Student: The target is a HEPN AbiU2-like domain-containing protein from Bradyrhizobium.

Target sequence: MSAQIVREVAKEAFADAVEMLAIIETLEAGNEPAVIAAVNSARTGAVAMYVTAALWSRLLVIVTRAYAASRPGDRHAQHAFDLLGDPVVRSEIEKTGHPSTLTEAIALWMQCRGDHRRQSIHDYRDKQIAHWGTQKHTSPVINDIFAVTRATATALERLAQGTGIVTLSLNSQLVDYRDAANRFWRAQ

Starting minibinder: MEKLEMKYEEFVKKVSEIVEKLKEKYPDLEVTKPDKFDEDTVEIAIEYTPDGNLAAIIIRAKEKDGKLNLEFIAVYDNEAAKKILEEIKEELFK

Predicted starting complex, target first:
């Protein structure tokens, strides 16, 4: 049933949005000068490089996947938004959800889909292994990827909240994570 | 925050009336069913889709001390939607 699919995909999309932002926090924390110095002193730079590359690879995959074209059985965010284009499906979701939040989610998603900065994700994918210490907002391409990712995560949050399947916010899910990412890197 | 002295049921009705009047200029306007989040908060979204791209104007009204505190949250990238928001504010605060 299409409404059930929308709810299930929206719940998965919220988890992806949390992961997107957690990855950004981890990458930013790992690129702080004090962290770079600690990693170099501990001689763990090769491990930090592989961890960083894996996080970049994961980030690019989950953001790109969210926008993938809909096919039967797909669990991508775009599929949920395509189903919400059917007024019958949207009305059914609104019975247990929040019409104003769904409207916001759809508008945000359309804005994200039209964002020219999404091309930076494709351009960066073949360069996903980055030198240790160069990822902290040091290039326009990286800044664009993080901006698009944050906008994408917000649209997914509103989708999940709008269906009623999630009552939590991204901020509530990440408050403890920010400190943990800092501790992780600084323990090196 | 912008404030009105009215009950939120009256507020919802007034927004709907304003949007109906504005349909004469902007026939693609639609208003969502009001969302109630608790006893003191209601949200309404106004959709504007003149070319299939959705612009959304969200009005959140929270009751405090006998008044409605209004917040306007706009998701749009066109001048018509900005005009619509200003016209709604103008009518609400007359």
């Amino acid at each position: 049933m299409s409404a059930q699919i929308v709810r299930e995909v929206a719940k998965e999309a919220f988890a992806d949005a949390v992961e997107m932002l957690a990855i950004i926090e981890t990458l930013e924390a790992g690129n702080e000068p004090a962290v770079i110095a600690a990693v170099n002193s501990a001689r763990t730079g090769a491990v930090a490089m592989y961890v960083t590359a894996a996080l970049w690879s994961r980030l690019l995959v989950i953001v790109t996947r969210a926008y993938a074209a809909s096919r039967p059985g797909d669990r991508h965010a775009q599929h949920a938004f395509d189903l919400l284009g059917d007024p019958v499906v949207r009305s059914e979701i609104e019975k247990t959800g929040h019409p104003s939040t769904l409207t916001e989610a759809i508008a945000l998603w359309m804005q994200c889909r039209g964002d020219h900065r999404r091309q930076s994700i494709h351009d960066y994918r073949d360069k996903q292994i980055a030198h240790w210490g160069t990822q902290k907002h040091t290039s326009p391409v990286i800044n664009d990827i993080f901006a698009v990712t944050r906008a994408t995560a917000t649209a997914l949050e509103r989708l999940a909240q709008g269906t009623g399947i999630v009552t939590l916010s991204l901020n509530s899910q990440l408050v403890d994570y920010r400190d943990a990412a800092n501790r992780f890197w600084r323990a090196q | 925050m912008e404030k009105l002295e009215m009950k939120y049921e009256e507020f919802v009705k007034k927004v709907s009336e304003i949007v109906e009047k504005l349909k004469e200029k902007y026939p693609d306007l639609e208003v969502t069913k009001p969302d109630k989040f608790d006893e003191d908060t209601v949200e309404i979204a106004i959709e504007y889709t003149p070319d299939g791209n959705l612009a959304a104007i969200i009005i959140r009204a929270k009751e405090k001390d006998g008044k409605l505190n209004l917040e306007f949250i706009a998701v749009y990238d066109n001048e018509a939607a900005k005009k619509i928001l200003e016209e709604i504010k103008e009518e609400l605060f007359k």

Tutor: Every structure and binding effect here is a computed prediction, not a measurement.

Student: Binder K33 grazes target P99, and binder L54 rests against target I106, A107 and M110. Would the K33I/L54I mutant be preferred over the starting sequence?

Tutor: No, the start is predicted to bind far better and remains the parent sequence. The mutant has no reliable bound arrangement, so contacts cannot show which replacement is responsible.

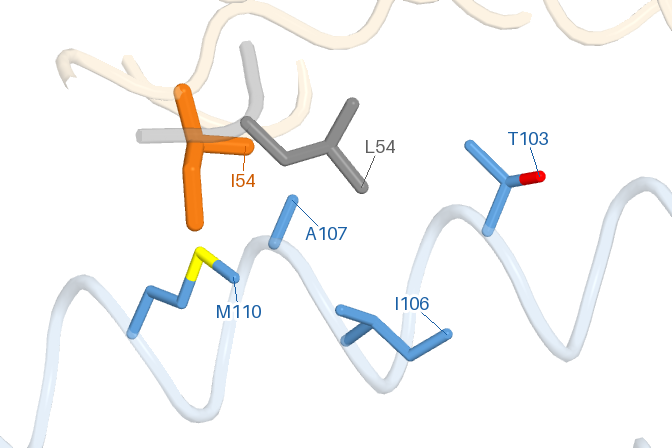
Binder L54I is overlaid on the parent's pose near target T103, I106, A107 and M110, with the old side chain gray, the new one orange and target residues blue. Throughout, dashed lines are the polar contacts of just the one model drawn; the text follows the consensus of the predictions, so the two can differ.

Student: Binder T32 touches target P99, while binder V75 lies against target A107 and L108. What happens to binding with T32V and V75S?

Tutor: It likely drops sharply, and the model finds no convincing pose. Serine may suit that nonpolar patch poorly, but the two replacements are not separated here.

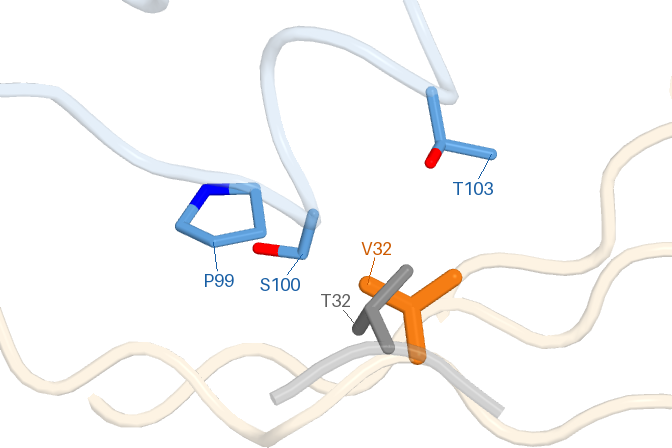
Binder T32V is shown with target P99, S100 and T103.

Student: Does T32S alone, at that same loop contact with target P99, do anything to binding?

Tutor: Yes, it is predicted to weaken it. Serine only brushes target P99 and S100. It keeps threonine's hydroxyl but lacks the methyl group, which suggests that nonpolar bulk matters here.

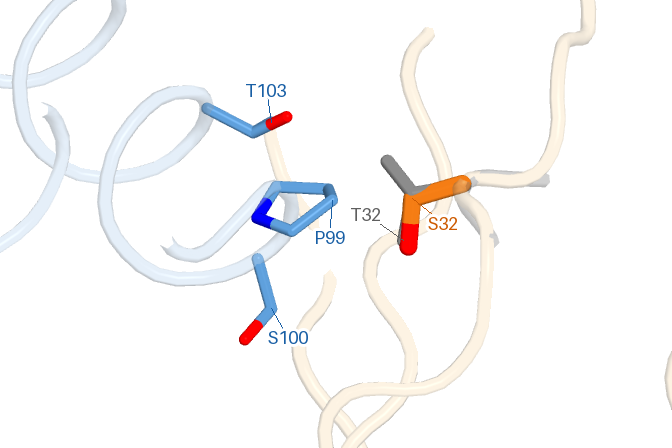
Binder T32S is shown with target P99, S100 and T103.

Student: Binder I58, on the fourth strand, leans on target E104. What would you expect I58A to do?

Tutor: Probably weaken binding greatly. No dependable pose emerges. Isoleucine can cover the carbon portion of a glutamate side chain, and alanine may be too short to do so.

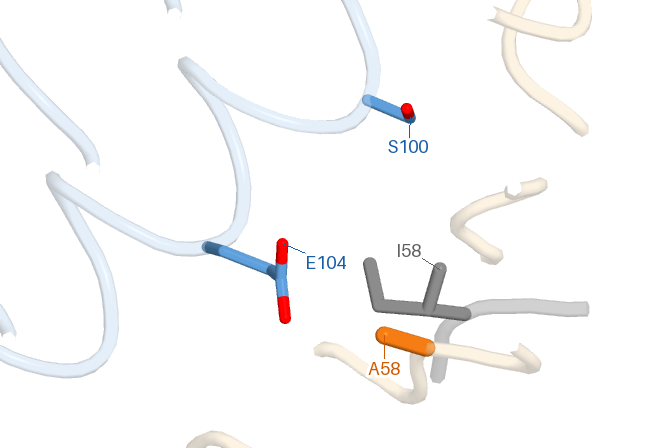
Binder I58A is shown with target S100 and E104.

Student: Binder E47, on the third strand, forms a salt bridge with target R90, and both touches and hydrogen-bonds to target T103. Does E47L strengthen, weaken or preserve binding, by your best estimate?

Tutor: It weakens it severely, by this estimate, and the binder's placement becomes uncertain. Leucine offers neither a negative charge for arginine nor an acceptor for threonine's hydroxyl, which plausibly explains the loss.

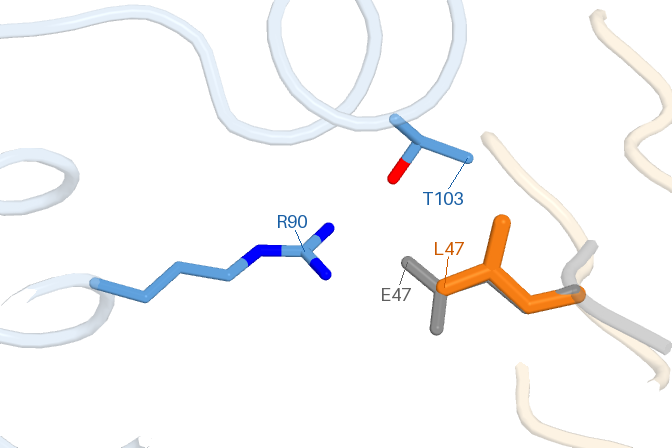
Binder E47L is overlaid on the parent's pose near target R90 and T103.

Student: Binder Y76, in a loop, just reaches target Q111. Say we introduce Y76N. Gain, loss or no real change?

Tutor: A large predicted gain, so Y76N enters the parent sequence. Asparagine hydrogen-bonds to the backbone of target A107 and settles against Q111, while binder V75 picks up contact with target E104. The short amide seems to fit against this helix better than the bulky ring.

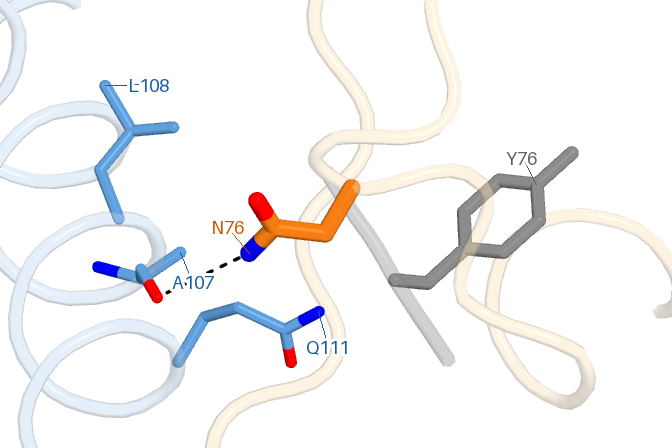
Binder Y76N is shown with target A107, L108 and Q111.

Student: Binder T32 touches target P99, and binder E43, on the third strand, contacts and hydrogen-bonds to target S100. Would a T32V/E43K mutant be preferred over the new parent sequence?

Tutor: Yes, it is predicted to bind better, and both replacements carry forward. V32 covers target P99, S100 and T103. K43 lies along target S100 and T101, hydrogen-bonds to T101 and forms a salt bridge with E104, although it also nears the positive target R158.

Nearby, binder K33 now rests on target P99 and hydrogen-bonds through its backbone to S100. Binder D35 trades hydrogen bonds to target H98 and S100 for packing against S100, and binder V75 loses target E104. Both the nonpolar coverage and the new charge pair could help, but neither can be credited alone.

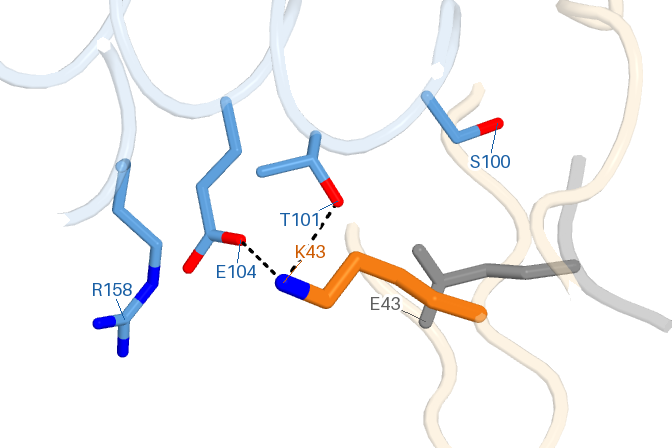
Binder E43K is shown with target S100, T101, E104 and R158.

Student: With binder V32 covering target P99, S100 and T103, and binder I58 against target E104, what happens in a V32T/I58N mutant?

Tutor: Predicted binding falls a long way. N58 hydrogen-bonds to target E104, but T32 only skims target P99 and T103, and binder K33 loses its hold on target P99 and S100. New hydrogen bonds from binder D35 to target H98 and binder N76 to target Q111 do not rescue it. The lost packing may outweigh these polar gains.

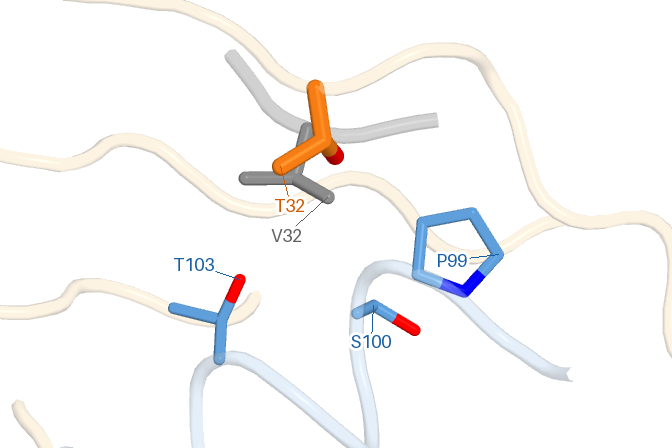
Binder V32T is shown with target P99, S100 and T103.

Student: Binder E30 has no lasting target contact, while L54, in another loop, meets target I106, A107 and M110. Do E30K and L54F together do anything to binding?

Tutor: Yes, they strengthen it in the model, and both join the parent sequence. F54 lies against target T103, I106 and A107, and binder N76 now reaches target M110. K30 still has no steady partner. The ring's broad face on the helix is the more obvious explanation, though an effect of the charge reversal cannot be excluded.

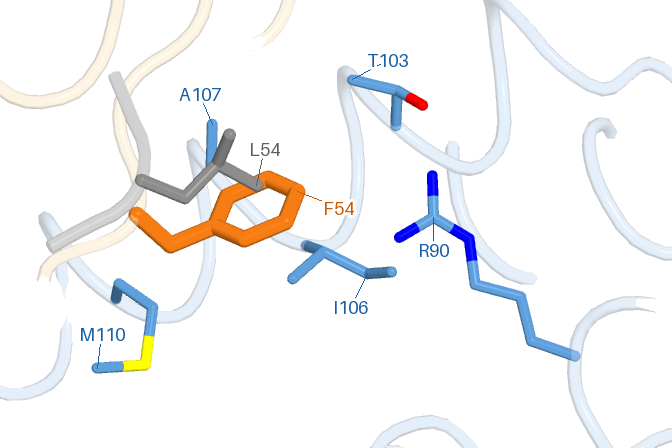
Binder L54F is shown with target R90, T103, I106, A107 and M110.

Student: Binder D35, on the second strand, now touches target H98 and S100, and hydrogen-bonds to the S100 and T101 backbone and the T101 side chain. Binder F54 covers target T103, I106 and A107. What would you expect from D35F with F54Y?

Tutor: Probably much weaker binding, with no trustworthy pose predicted. Phenylalanine cannot make aspartate's hydrogen bonds, and tyrosine brings a hydroxyl to a largely nonpolar patch. Either could contribute.

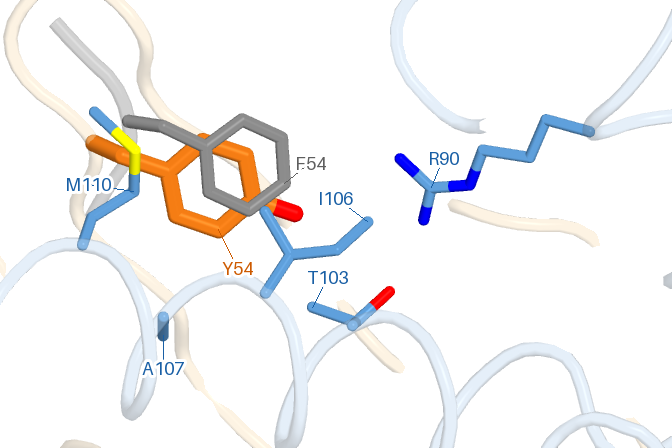
Binder F54Y is shown with target R90, T103, I106, A107 and M110.

Student: Binder K33 contacts target P99 and bonds through its backbone to S100, while binder I58 sits on target E104. What is your best estimate for K33P with I58R?

Tutor: Binding weakens greatly, by this estimate, and the complex cannot be placed with confidence. Proline restricts the backbone and removes its amide hydrogen, while arginine may fit poorly despite a charge that complements target E104. Without a pose, both explanations are guesses.

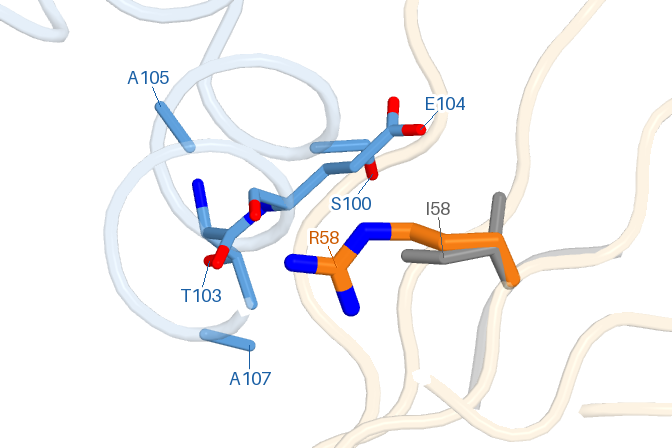
Binder I58R is overlaid on the parent's pose near target S100, T103, E104, A105 and A107.

Student: Say we introduce D35S and V75N, where binder D35 engages target H98, S100 and T101, and binder V75 meets target A107 and L108. Gain, loss or no real change?

Tutor: A large predicted loss. S35 keeps the bonds to the target backbone, but loses H98 and the T101 side-chain bond. N75 hydrogen-bonds to the backbone of target A107 in place of valine's nonpolar contacts. Despite some gains around target S100 and E104, binder V32 and F54 both leave target T103. Poorer packing along the helix may be the cost, from either replacement or both.

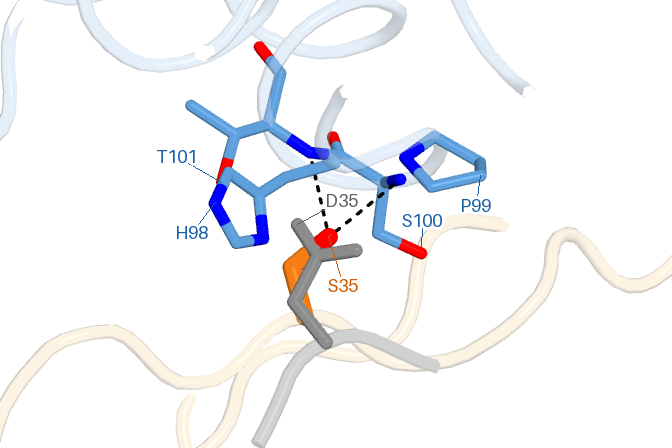
Binder D35S is shown with target H98, P99, S100 and T101.

Student: Binder K43 touches target S100, hydrogen-bonds to T101 and pairs with E104. Does K43R do anything at all?

Tutor: Yes, it weakens predicted binding. Arginine hydrogen-bonds to target T101 and Q161, and binder F37 gains contact with target Q161 and T167. However, the salt bridge to target E104 disappears, the like charge of R158 stays close, and binder N76 loses target M110. The placement of the positive charge appears to matter.

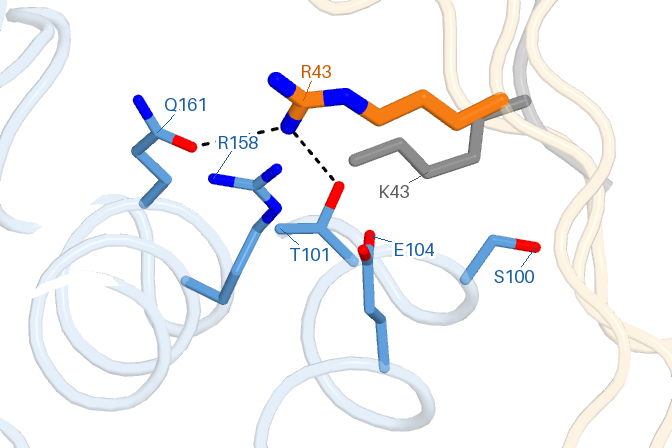
Binder K43R is shown with target S100, T101, E104, R158 and Q161.

Student: Binder F11, in the first helix, makes no persistent target contact. Would the F11L mutant be preferred over the parent sequence?

Tutor: No, they are predicted to bind about equally, so the parent sequence stays. L11 also lacks a steady target contact, which probably explains the tolerance. Binder N76 gains contact with target A107, to no clear benefit.

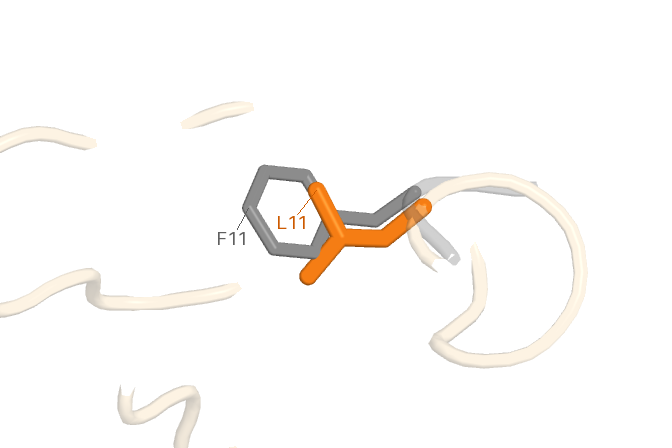
Binder F11L is shown with no target residue close enough to draw.

Student: Binder V32 rests on target P99, S100 and T103, and binder F54 on target T103, I106 and A107. What happens with V32T and F54D?

Tutor: Binding is expected to fall steeply. T32 retains target P99 and S100 and hydrogen-bonds to T103, but D54 makes no stable contact, and binder N76 loses target M110. A carboxylate is plausibly a poor match for the nonpolar patch, although V32T may share the blame.

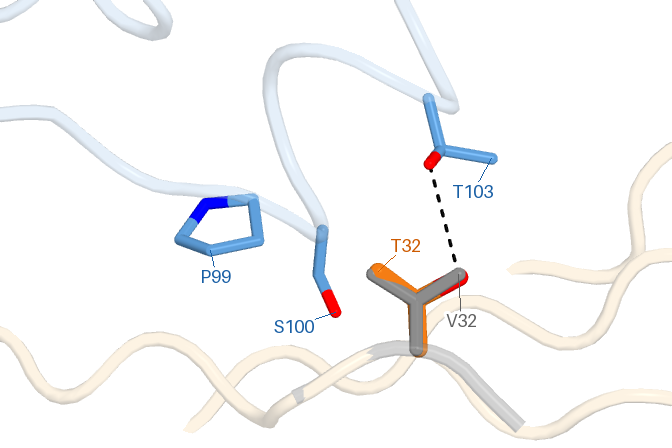
Binder V32T is shown with target P99, S100 and T103.

Student: Binder K43 engages target S100, T101 and E104, and binder F54 spans target T103, I106 and A107. What would you expect K43S with F54L to do?

Tutor: Probably weaken binding a great deal. In the model, S43 scarcely reaches target S100 and E104, and L54 contacts only target M110. Binder R60 forms a salt bridge with target E104, but binder F37 and N76 lose target H98 and M110, respectively. The smaller side chains seem to leave too much of the helix uncovered.

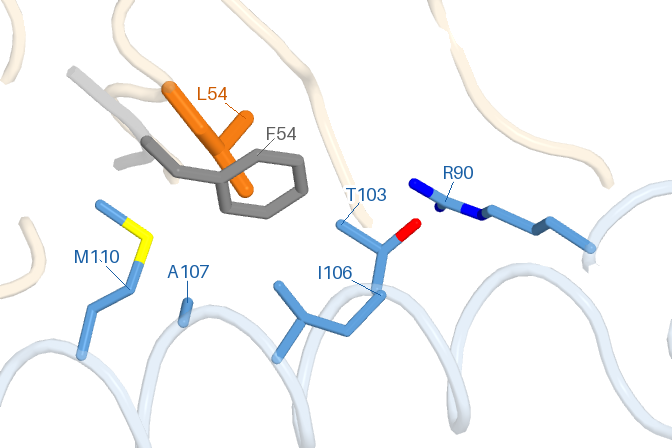
Binder F54L is shown with target R90, T103, I106, A107 and M110.

Student: Which design comes out best overall?

Tutor: The one carrying E30K, T32V, E43K, L54F and Y76N. It is predicted to bind far better than the start, with a confidently modeled interface.

Final sequence: MEKLEMKYEEFVKKVSEIVEKLKEKYPDLKVVKPDKFDEDTVKIAIEYTPDGNFAAIIIRAKEKDGKLNLEFIAVNDNEAAKKILEEIKEELFK

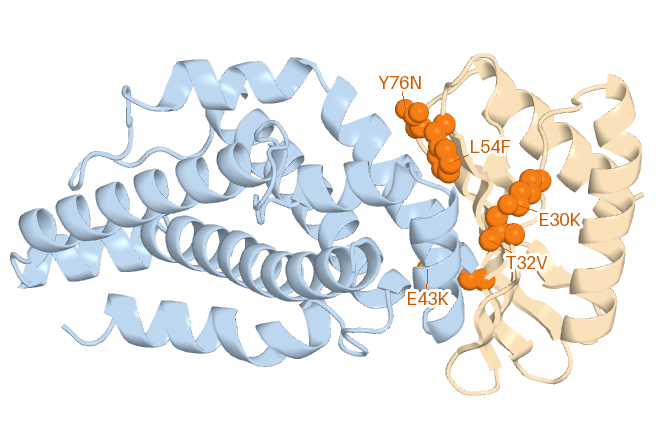
The final complex is shown with the target pale blue, the binder pale orange and side chains that differ from the start as orange spheres.

Student: What does this target want from a binder?

Tutor: The predictions favor close coverage of target H98 and the helix from P99 to Q111. Nonpolar binder residues supply much of it: F37 at target H98, V32 around target P99, I58 against target E104, F54 across target T103, I106 and A107, and V75 over target A107 and L108.

They also favor well-placed polar groups: binder D35 at target S100 and T101, binder E47 paired with target R90, binder K43 paired with target E104, and the compact binder N76 beside target M110 and Q111. Of the retained replacements, only Y76N is assessed alone, and the rest arrive in pairs.

In the binder, the predictions argue against shrinking positions 32 or 58, replacing the acid at 47 with leucine, or using arginine at 43. Mutants with polar residues at 54, 58 or 75, or without D35 or K33, also fare badly, though each carries another replacement. On this surface, a new hydrogen bond does not appear to make up for lost packing.